Changes to a helical minibinder against a putative HTH-type transcriptional regulator

A proline begins one loop of the target, a putative HTH-type transcriptional regulator, and with the valine, isoleucine and further prolines that follow, it makes a conspicuously nonpolar stretch in a protein rich in charged residues.

The target sequence: MTVSEVSTQPAITDGSNDGEGMCPHRLVLEHVTSRWGVLVLISLLERPYRFGELRRAIGRVSEKMLTQTLQTLERDGLVHRDAKPVIPPRVDYSLTDLGREAAEQVRALASWTQERMDQVQAARRTYDEAREAYDRARA

The binder has 76 residues in two helices, and starts as: NIQEELLPLVEEIYDIENHIDDKKDQFKDLIEEARAGGEDAEEALEKAIETAEEIKELKEEYKEKMKEAKKLYYAQ

A model of the two together, with the target as the first chain:
């Protein structure tokens, strides 16, 4: 086994080596696991929302950031934007069938973190204590 | 036709409405920060005044666009 063989593992796709960014499926993964993408997908799993309702349900997200997130997810085919030609304006956001599948996976991951947070915190305390002991011994 | 002209205008009005809503939330947060005091209270009040001016301008734009949209919508 050579270093050359490790660097050419099948895990690399020809697309992932283009030097500008991630392969297409990794980009979508980034979108659905992004800071705001998670919250949008989980919120829309419960029901359709208007923009203002969604922004307030998520909390502390700017109009610009929420717009960018929704546009990204819409471009990925995960969110549907239903703009009705009526006065006053009415626009509803909802999940597509594909978006519901992605949102279910994201919700499952979020639930896992909640269920296992005690184990994670215990591990973090162990790590931090060991680091402090090391740093103190070197002082 | 009417849908081709009306839909973009409805979308513009919707965007303005969302922007106003966001600015109102920003204003509320800035006022709360100013009332809480601390080292940033004066700056928060100044930004709140600027935000209120922005809301005023957006509301005028909203009124103009809504008037235009109503002309198209009810002309049919």
């Amino acid at each position: 086994m050579t270093v050359s063989e490790v660097s050419t593992q099948p895990a690399i796709t020809d697309g992932s080596n283009d030097g500008e960014g991630m392969c297409p499926h990794r980009l979508v993964l980034e979108h659905v696991t992004s800071r705001w993408g998670v919250l949008v997908l989980i919120s829309l799993l419960e029901r359709p929302y208007r923009f203002g309702e969604l922004r307030r349900a998520i909390g502390r997200v700017s109009e610009k950031m929420l717009t960018q997130t929704l546009q990204t997810l819409e471009r990925d085919g995960l969110v549907h934007r239903d703009a009705k030609p009526v006065i006053p304006p009415r626009v509803d956001y909802s999940l597509t069938d594909l978006g519901r599948e992605a949102a279910e996976q994201v919700r499952a991951l979020a639930s896992w973190t909640q269920e296992r947070m005690d184990q994670v915190q215990a591990a973090r305390r162990t790590y931090d204590e060991a680091r402090e002991a090391y740093d103190r011994a070197r002082a | 036709n009417i849908q081709e002209e009306l839909l973009p205008l409805v979308e513009e009005i919707y965007d303005i409405e969302n922007h106003i809503d966001d600015k109102k939330d920003q204003f509320k947060d800035l006022i709360e920060e100013a009332r809480a005091g601390g080292e940033d209270a004066e700056e928060a009040l100044e930004k709140a005044i600027e935000t209120a001016e922005e809301i005023k301008e957006l509301k005028e734009e909203y009124k103009e666009k809504m008037k235009e949209a109503k002309k198209l919508y009810y002309a049919q």

Every structure and effect here is computed, with each outcome decided by a prediction of the interface and none by an experiment. Each mutant is built on the best design so far, the reference, and compared with it.

The first mutant makes three swaps in the binder's first helix, L7E, H19E and D25E. The starting design has no reliable placement on the target, so the old residues have no contacts to assign. The result is a predicted loss, and the start remains the reference. The mutant's placement is uncertain too, leaving no way to explain the loss or divide it among the swaps.

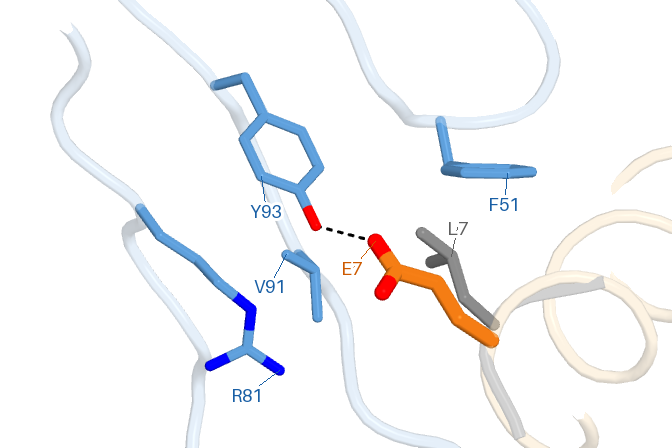
L7E, with the old binder laid onto the new pose, the old side chain gray, the new one orange, and target F51, R81, V91 and Y93 blue. The close-ups each come from a single predicted structure, whose polar contacts are dashed; the text counts only contacts that most of the models share.

V10D puts a carboxylate in place of a first-helix valine, again with no known partners. This also brings a predicted loss and is dropped. Aspartate is costly to bury and a poor helix former, but without a dependable model of the complex, either explanation is a guess.

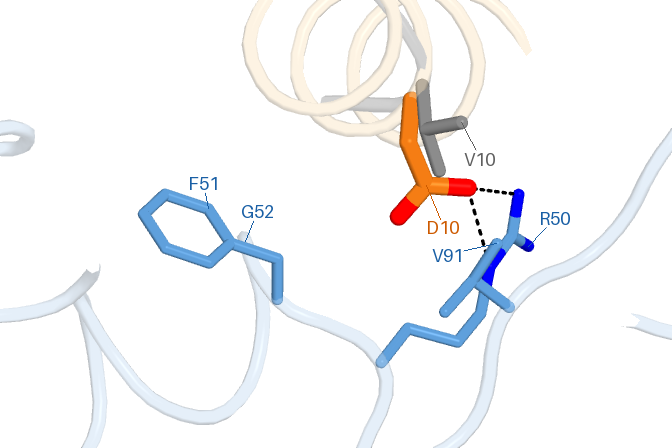
V10D, with the old binder overlaid on the new pose, beside target R50, F51, G52 and V91.

A69Y replaces a methyl group on the binder's second helix with a large aromatic side chain; what the alanine touches is unknown. The predicted gain is large, and this mutant becomes the reference. Y69 lies against target P85, V86, I87 and P89, and hydrogen bonds to the backbone of P85 and V86. Aromatic rings sit well against proline, so the tyrosine probably gives this nonpolar loop a broad surface that alanine cannot supply.

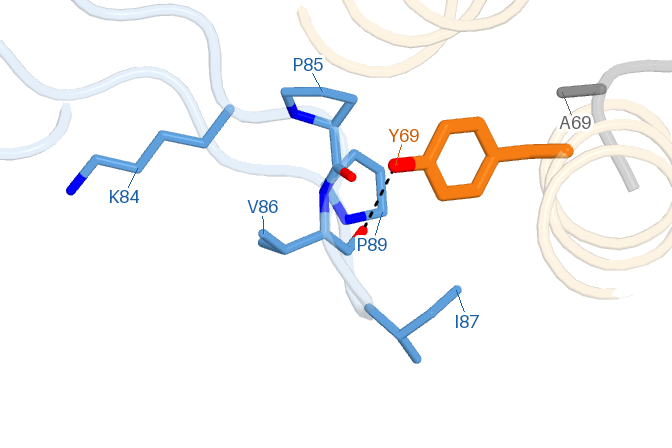
A69Y with target K84, P85, V86, I87 and P89.

E5K reverses a charge near the start of the first helix, where the glutamate has no lasting contact with the target. The prediction is essentially unchanged, and E5 stays. The lysine finds no partner either, which likely explains the indifference to charge.

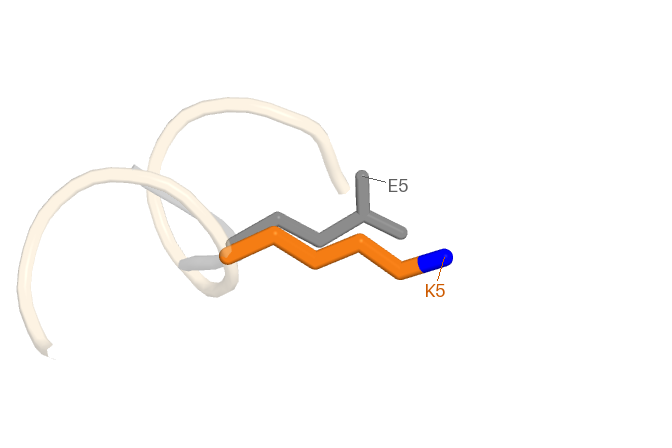
E5K, with no target residue close enough to draw.

Y69F removes the hydroxyl from the binder tyrosine that rests on the target loop and hydrogen bonds to its backbone. It comes out level with the reference, which keeps Y69. Phenylalanine gives up the hydrogen bonds but still covers target P85, V86, I87 and P89, suggesting that the ring's packing provides most of the benefit at this position.

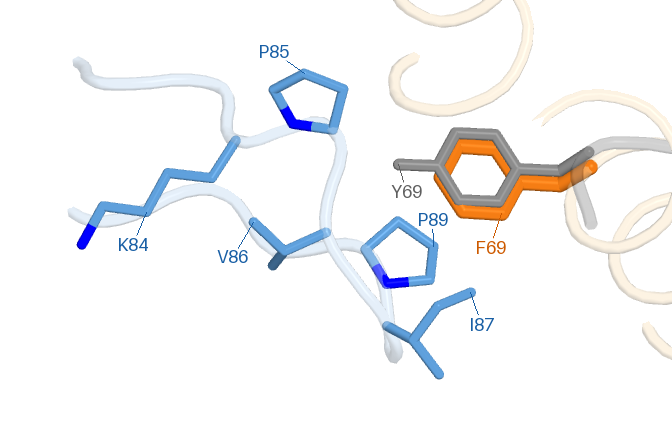
Y69F with target K84, P85, V86, I87 and P89.

I13V shortens a first-helix isoleucine that leans on target P89. Neither a gain nor a loss is predicted, so I13 remains. Valine still reaches the proline, and the extra carbon appears dispensable.

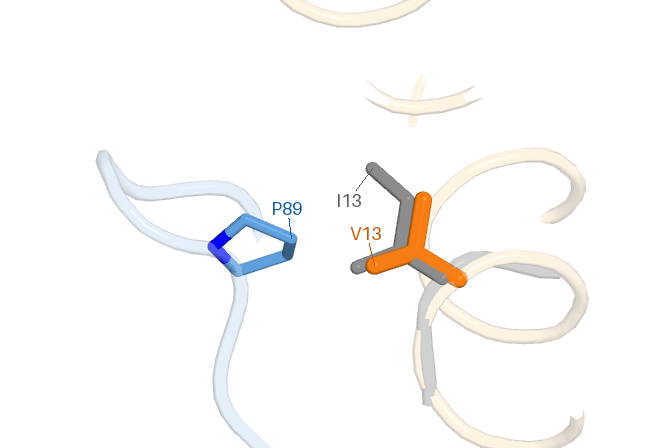
I13V beside target P89.

Y14S takes a large ring off the first helix. The tyrosine sits against target F51, V91 and Y93 and hydrogen bonds to Y93. The swap yields a predicted gain and is carried forward. S14 only grazes target R81 and V91, but farther along the helix, binder H19 now meets target E63 and hydrogen bonds to it. Perhaps the bulky ring holds the helix in a less favorable position, and removing it lets the helix settle. A residue's own contacts can be a poor guide to its worth.

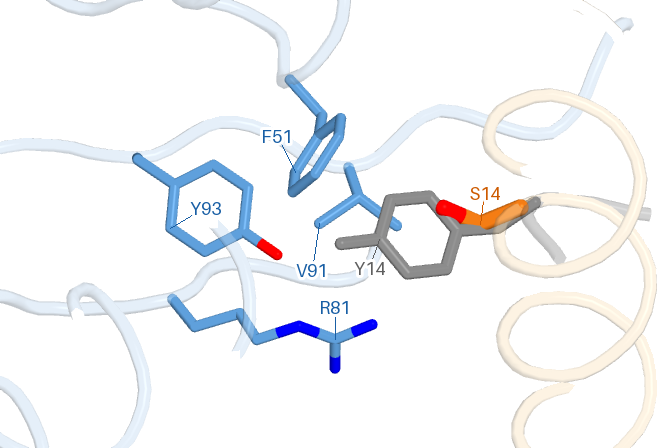
Y14S among target F51, R81, V91 and Y93.

D22G removes a first-helix side chain with mixed surroundings. The aspartate forms a salt bridge with target R55 and a hydrogen bond to the backbone of target E63, yet also presses against E63, close to its negative charge. The predicted effect is neutral, and the reference stands. Glycine scarcely reaches either residue, and binder N18 and H19 no longer pack against E63. Relief from repulsion may roughly cancel the lost attractions.

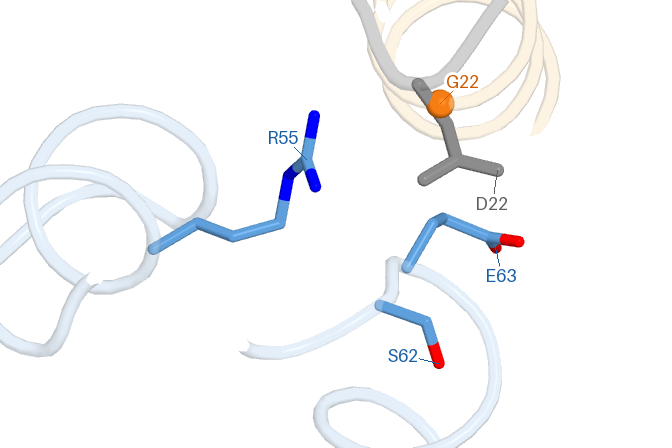
D22G with target R55, S62 and E63.

E12Q neutralizes a first-helix glutamate that has no consistent partner on the target. The mutant ties with the reference and is set aside. Glutamine also stays out of the interface, so this charge seems to matter little.

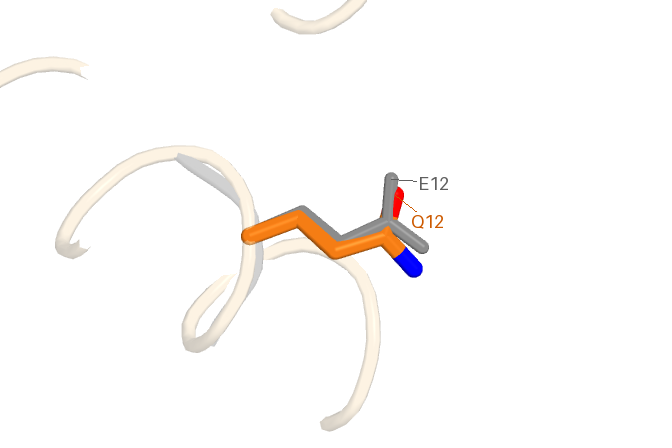
E12Q, with no target residue within drawing distance.

F27Y adds a hydroxyl to a phenylalanine later in the first helix, also clear of the target. No real change is predicted, and F27 is retained. The tyrosine picks up no stable contact, presumably because the target offers nothing within reach.

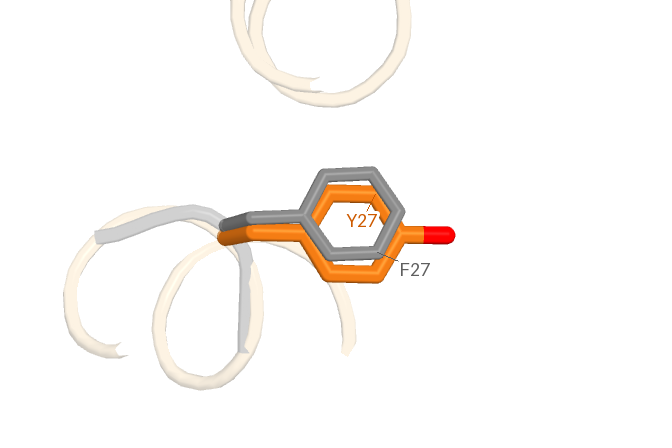
F27Y, with no target residue near enough to show.

The next mutant combines E11D, D22G and E39D. On the first helix, E11 forms a salt bridge with target R81, while D22 pairs with target R55 and crowds E63. E39, in the binder's connecting loop, does not engage the target. Together the swaps give a predicted gain, and all three enter the reference.

D11 keeps the bridge to R81, G22 only brushes R55 and E63, and D39 remains uninvolved. Binder N18 and H19 lose their packing against E63, and binder D25 loses a salt bridge with target R56. These contacts do not explain the gain. The shorter acid at 11 might suit a helix with more room at 22, but D22G alone is neutral and the other swaps are not isolated, so the credit belongs to the combination.

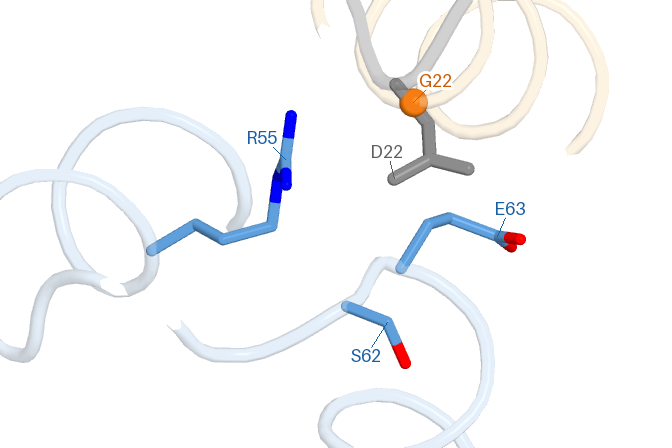
D22G in the triple mutant, with target R55, S62 and E63.

D21F puts an aromatic ring in place of a first-helix aspartate that forms salt bridges with target R55 and R56, along with a backbone hydrogen bond to R55. A predicted loss follows, and D21 stays. The phenylalanine rests against target G52 and makes none of those polar interactions. That packing is apparently poor compensation for taking a carboxylate away from the arginines.

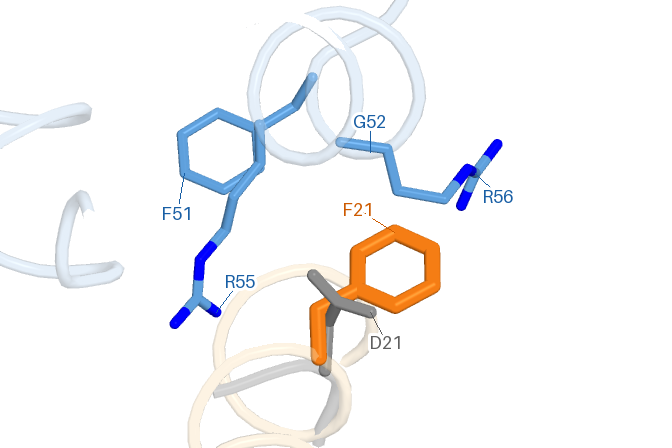
D21F with target F51, G52, R55 and R56.

R35K exchanges one basic residue for another at the far end of the first helix, where the arginine makes no persistent target contact. The prediction holds steady, and so does the reference. Lysine is equally detached, as expected for a conservative swap outside the interface.

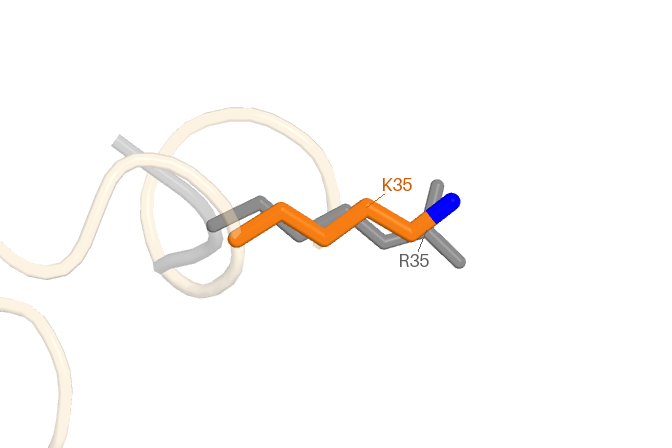
R35K, with no target residue close enough to appear.

L6F, D21L and D25N come together on the first helix. L6 touches target P85, D21 pairs with target R55 and R56, and D25 also bridges to R55. The predicted loss is large, and none of the swaps is kept. F6 still contacts P85, while L21 and N25 lie against R55 with no charge to offer it. Binder Y74 also loses its contact with target I87. Stripping both acids from the arginines is the likeliest cause and agrees with D21F, though the larger ring at 6 could contribute.

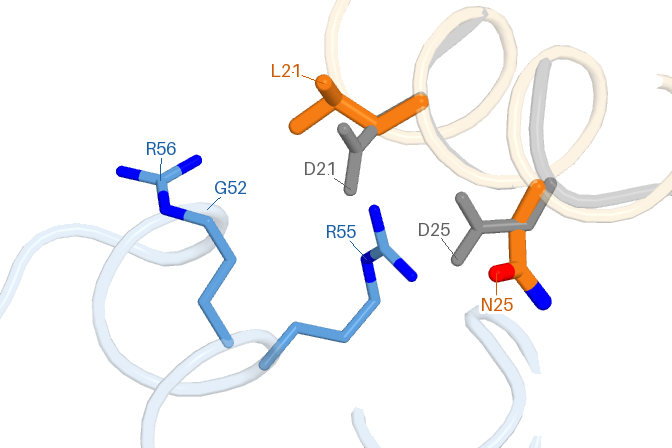
D21L and D25N with target G52, R55 and R56.

F27Y returns, now on the reference that carries D11, G22 and D39, where F27 still has no regular target partner. Again the predicted outcome is a tie, and phenylalanine stays. The tyrosine remains outside the interface, so the intervening swaps seem to have given this position no new role.

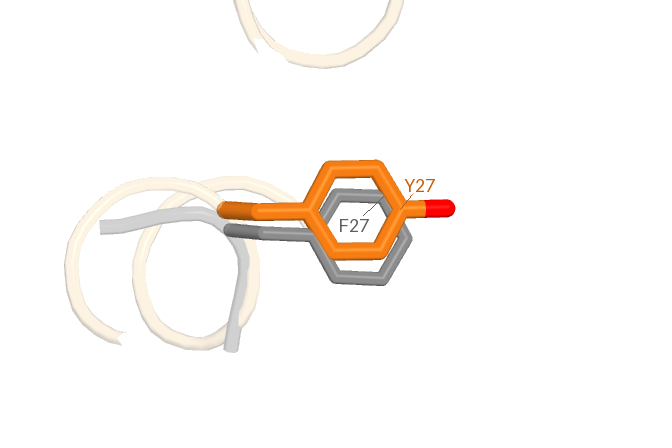
F27Y on the updated reference, with no target residue near enough to draw.

E64S trims a second-helix glutamate that makes no sustained contact with the target. It produces no appreciable predicted gain or loss and is not adopted. Serine makes no such contact either, which probably accounts for the tolerance.

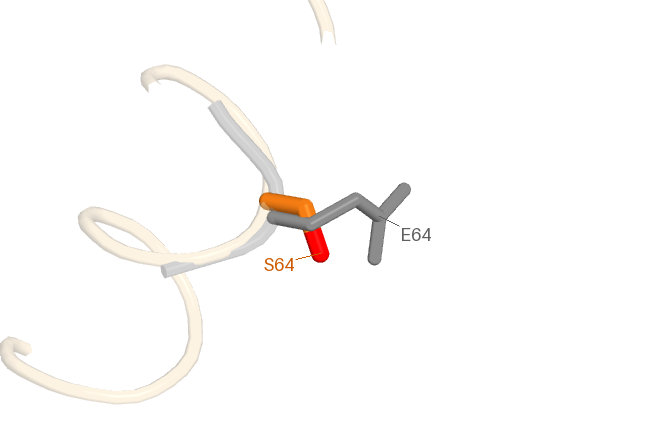
E64S, with no target residue in drawing range.

The best design overall is the one reached with E11D, D22G and E39D, on top of A69Y and Y14S. It shows a large predicted gain over the start, and its interface is modelled with confidence.

Its sequence: NIQEELLPLVDEISDIENHIDGKKDQFKDLIEEARAGGDDAEEALEKAIETAEEIKELKEEYKEKMKEYKKLYYAQ

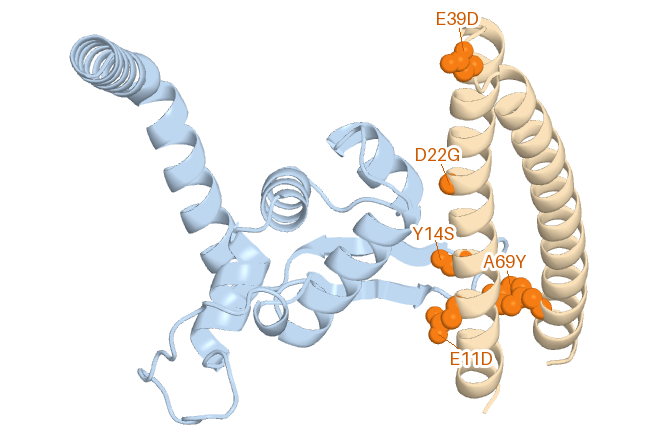
The whole final complex, with the target pale blue, the binder pale orange, and side chains that differ from the start as orange spheres.

The predictions favor, above all, a binder that covers the target's proline-rich loop with nonpolar surface. Binder position 69 wants an aromatic ring, with tyrosine and phenylalanine about equal and alanine far behind. On the same helix, M66 meets target P89, Y73 meets V86 and I87, and Y74 meets I87. From the first helix, Q3, L6, L7, V10 and I13 together cover target A83, P85 and P89, and valine serves as well as isoleucine at 13. Most of these supporting roles rest on modelled contacts alone.

Beyond the loop, the predictions favor acids facing the target's arginines: binder D11 at R81, D21 at R55 and R56, and D25 at R55. Binder N18 lies against target F51, and H19 hydrogen bonds to target E63. A small serine is preferred to tyrosine at 14, while glycine at 22 is part of a gain only in combination. Binder positions 5, 12, 27, 35 and 64 are indifferent to the swaps tried. The things to avoid are too small a side chain at 69, a bulky tyrosine at 14, and a hydrophobic residue in place of the acid at 21.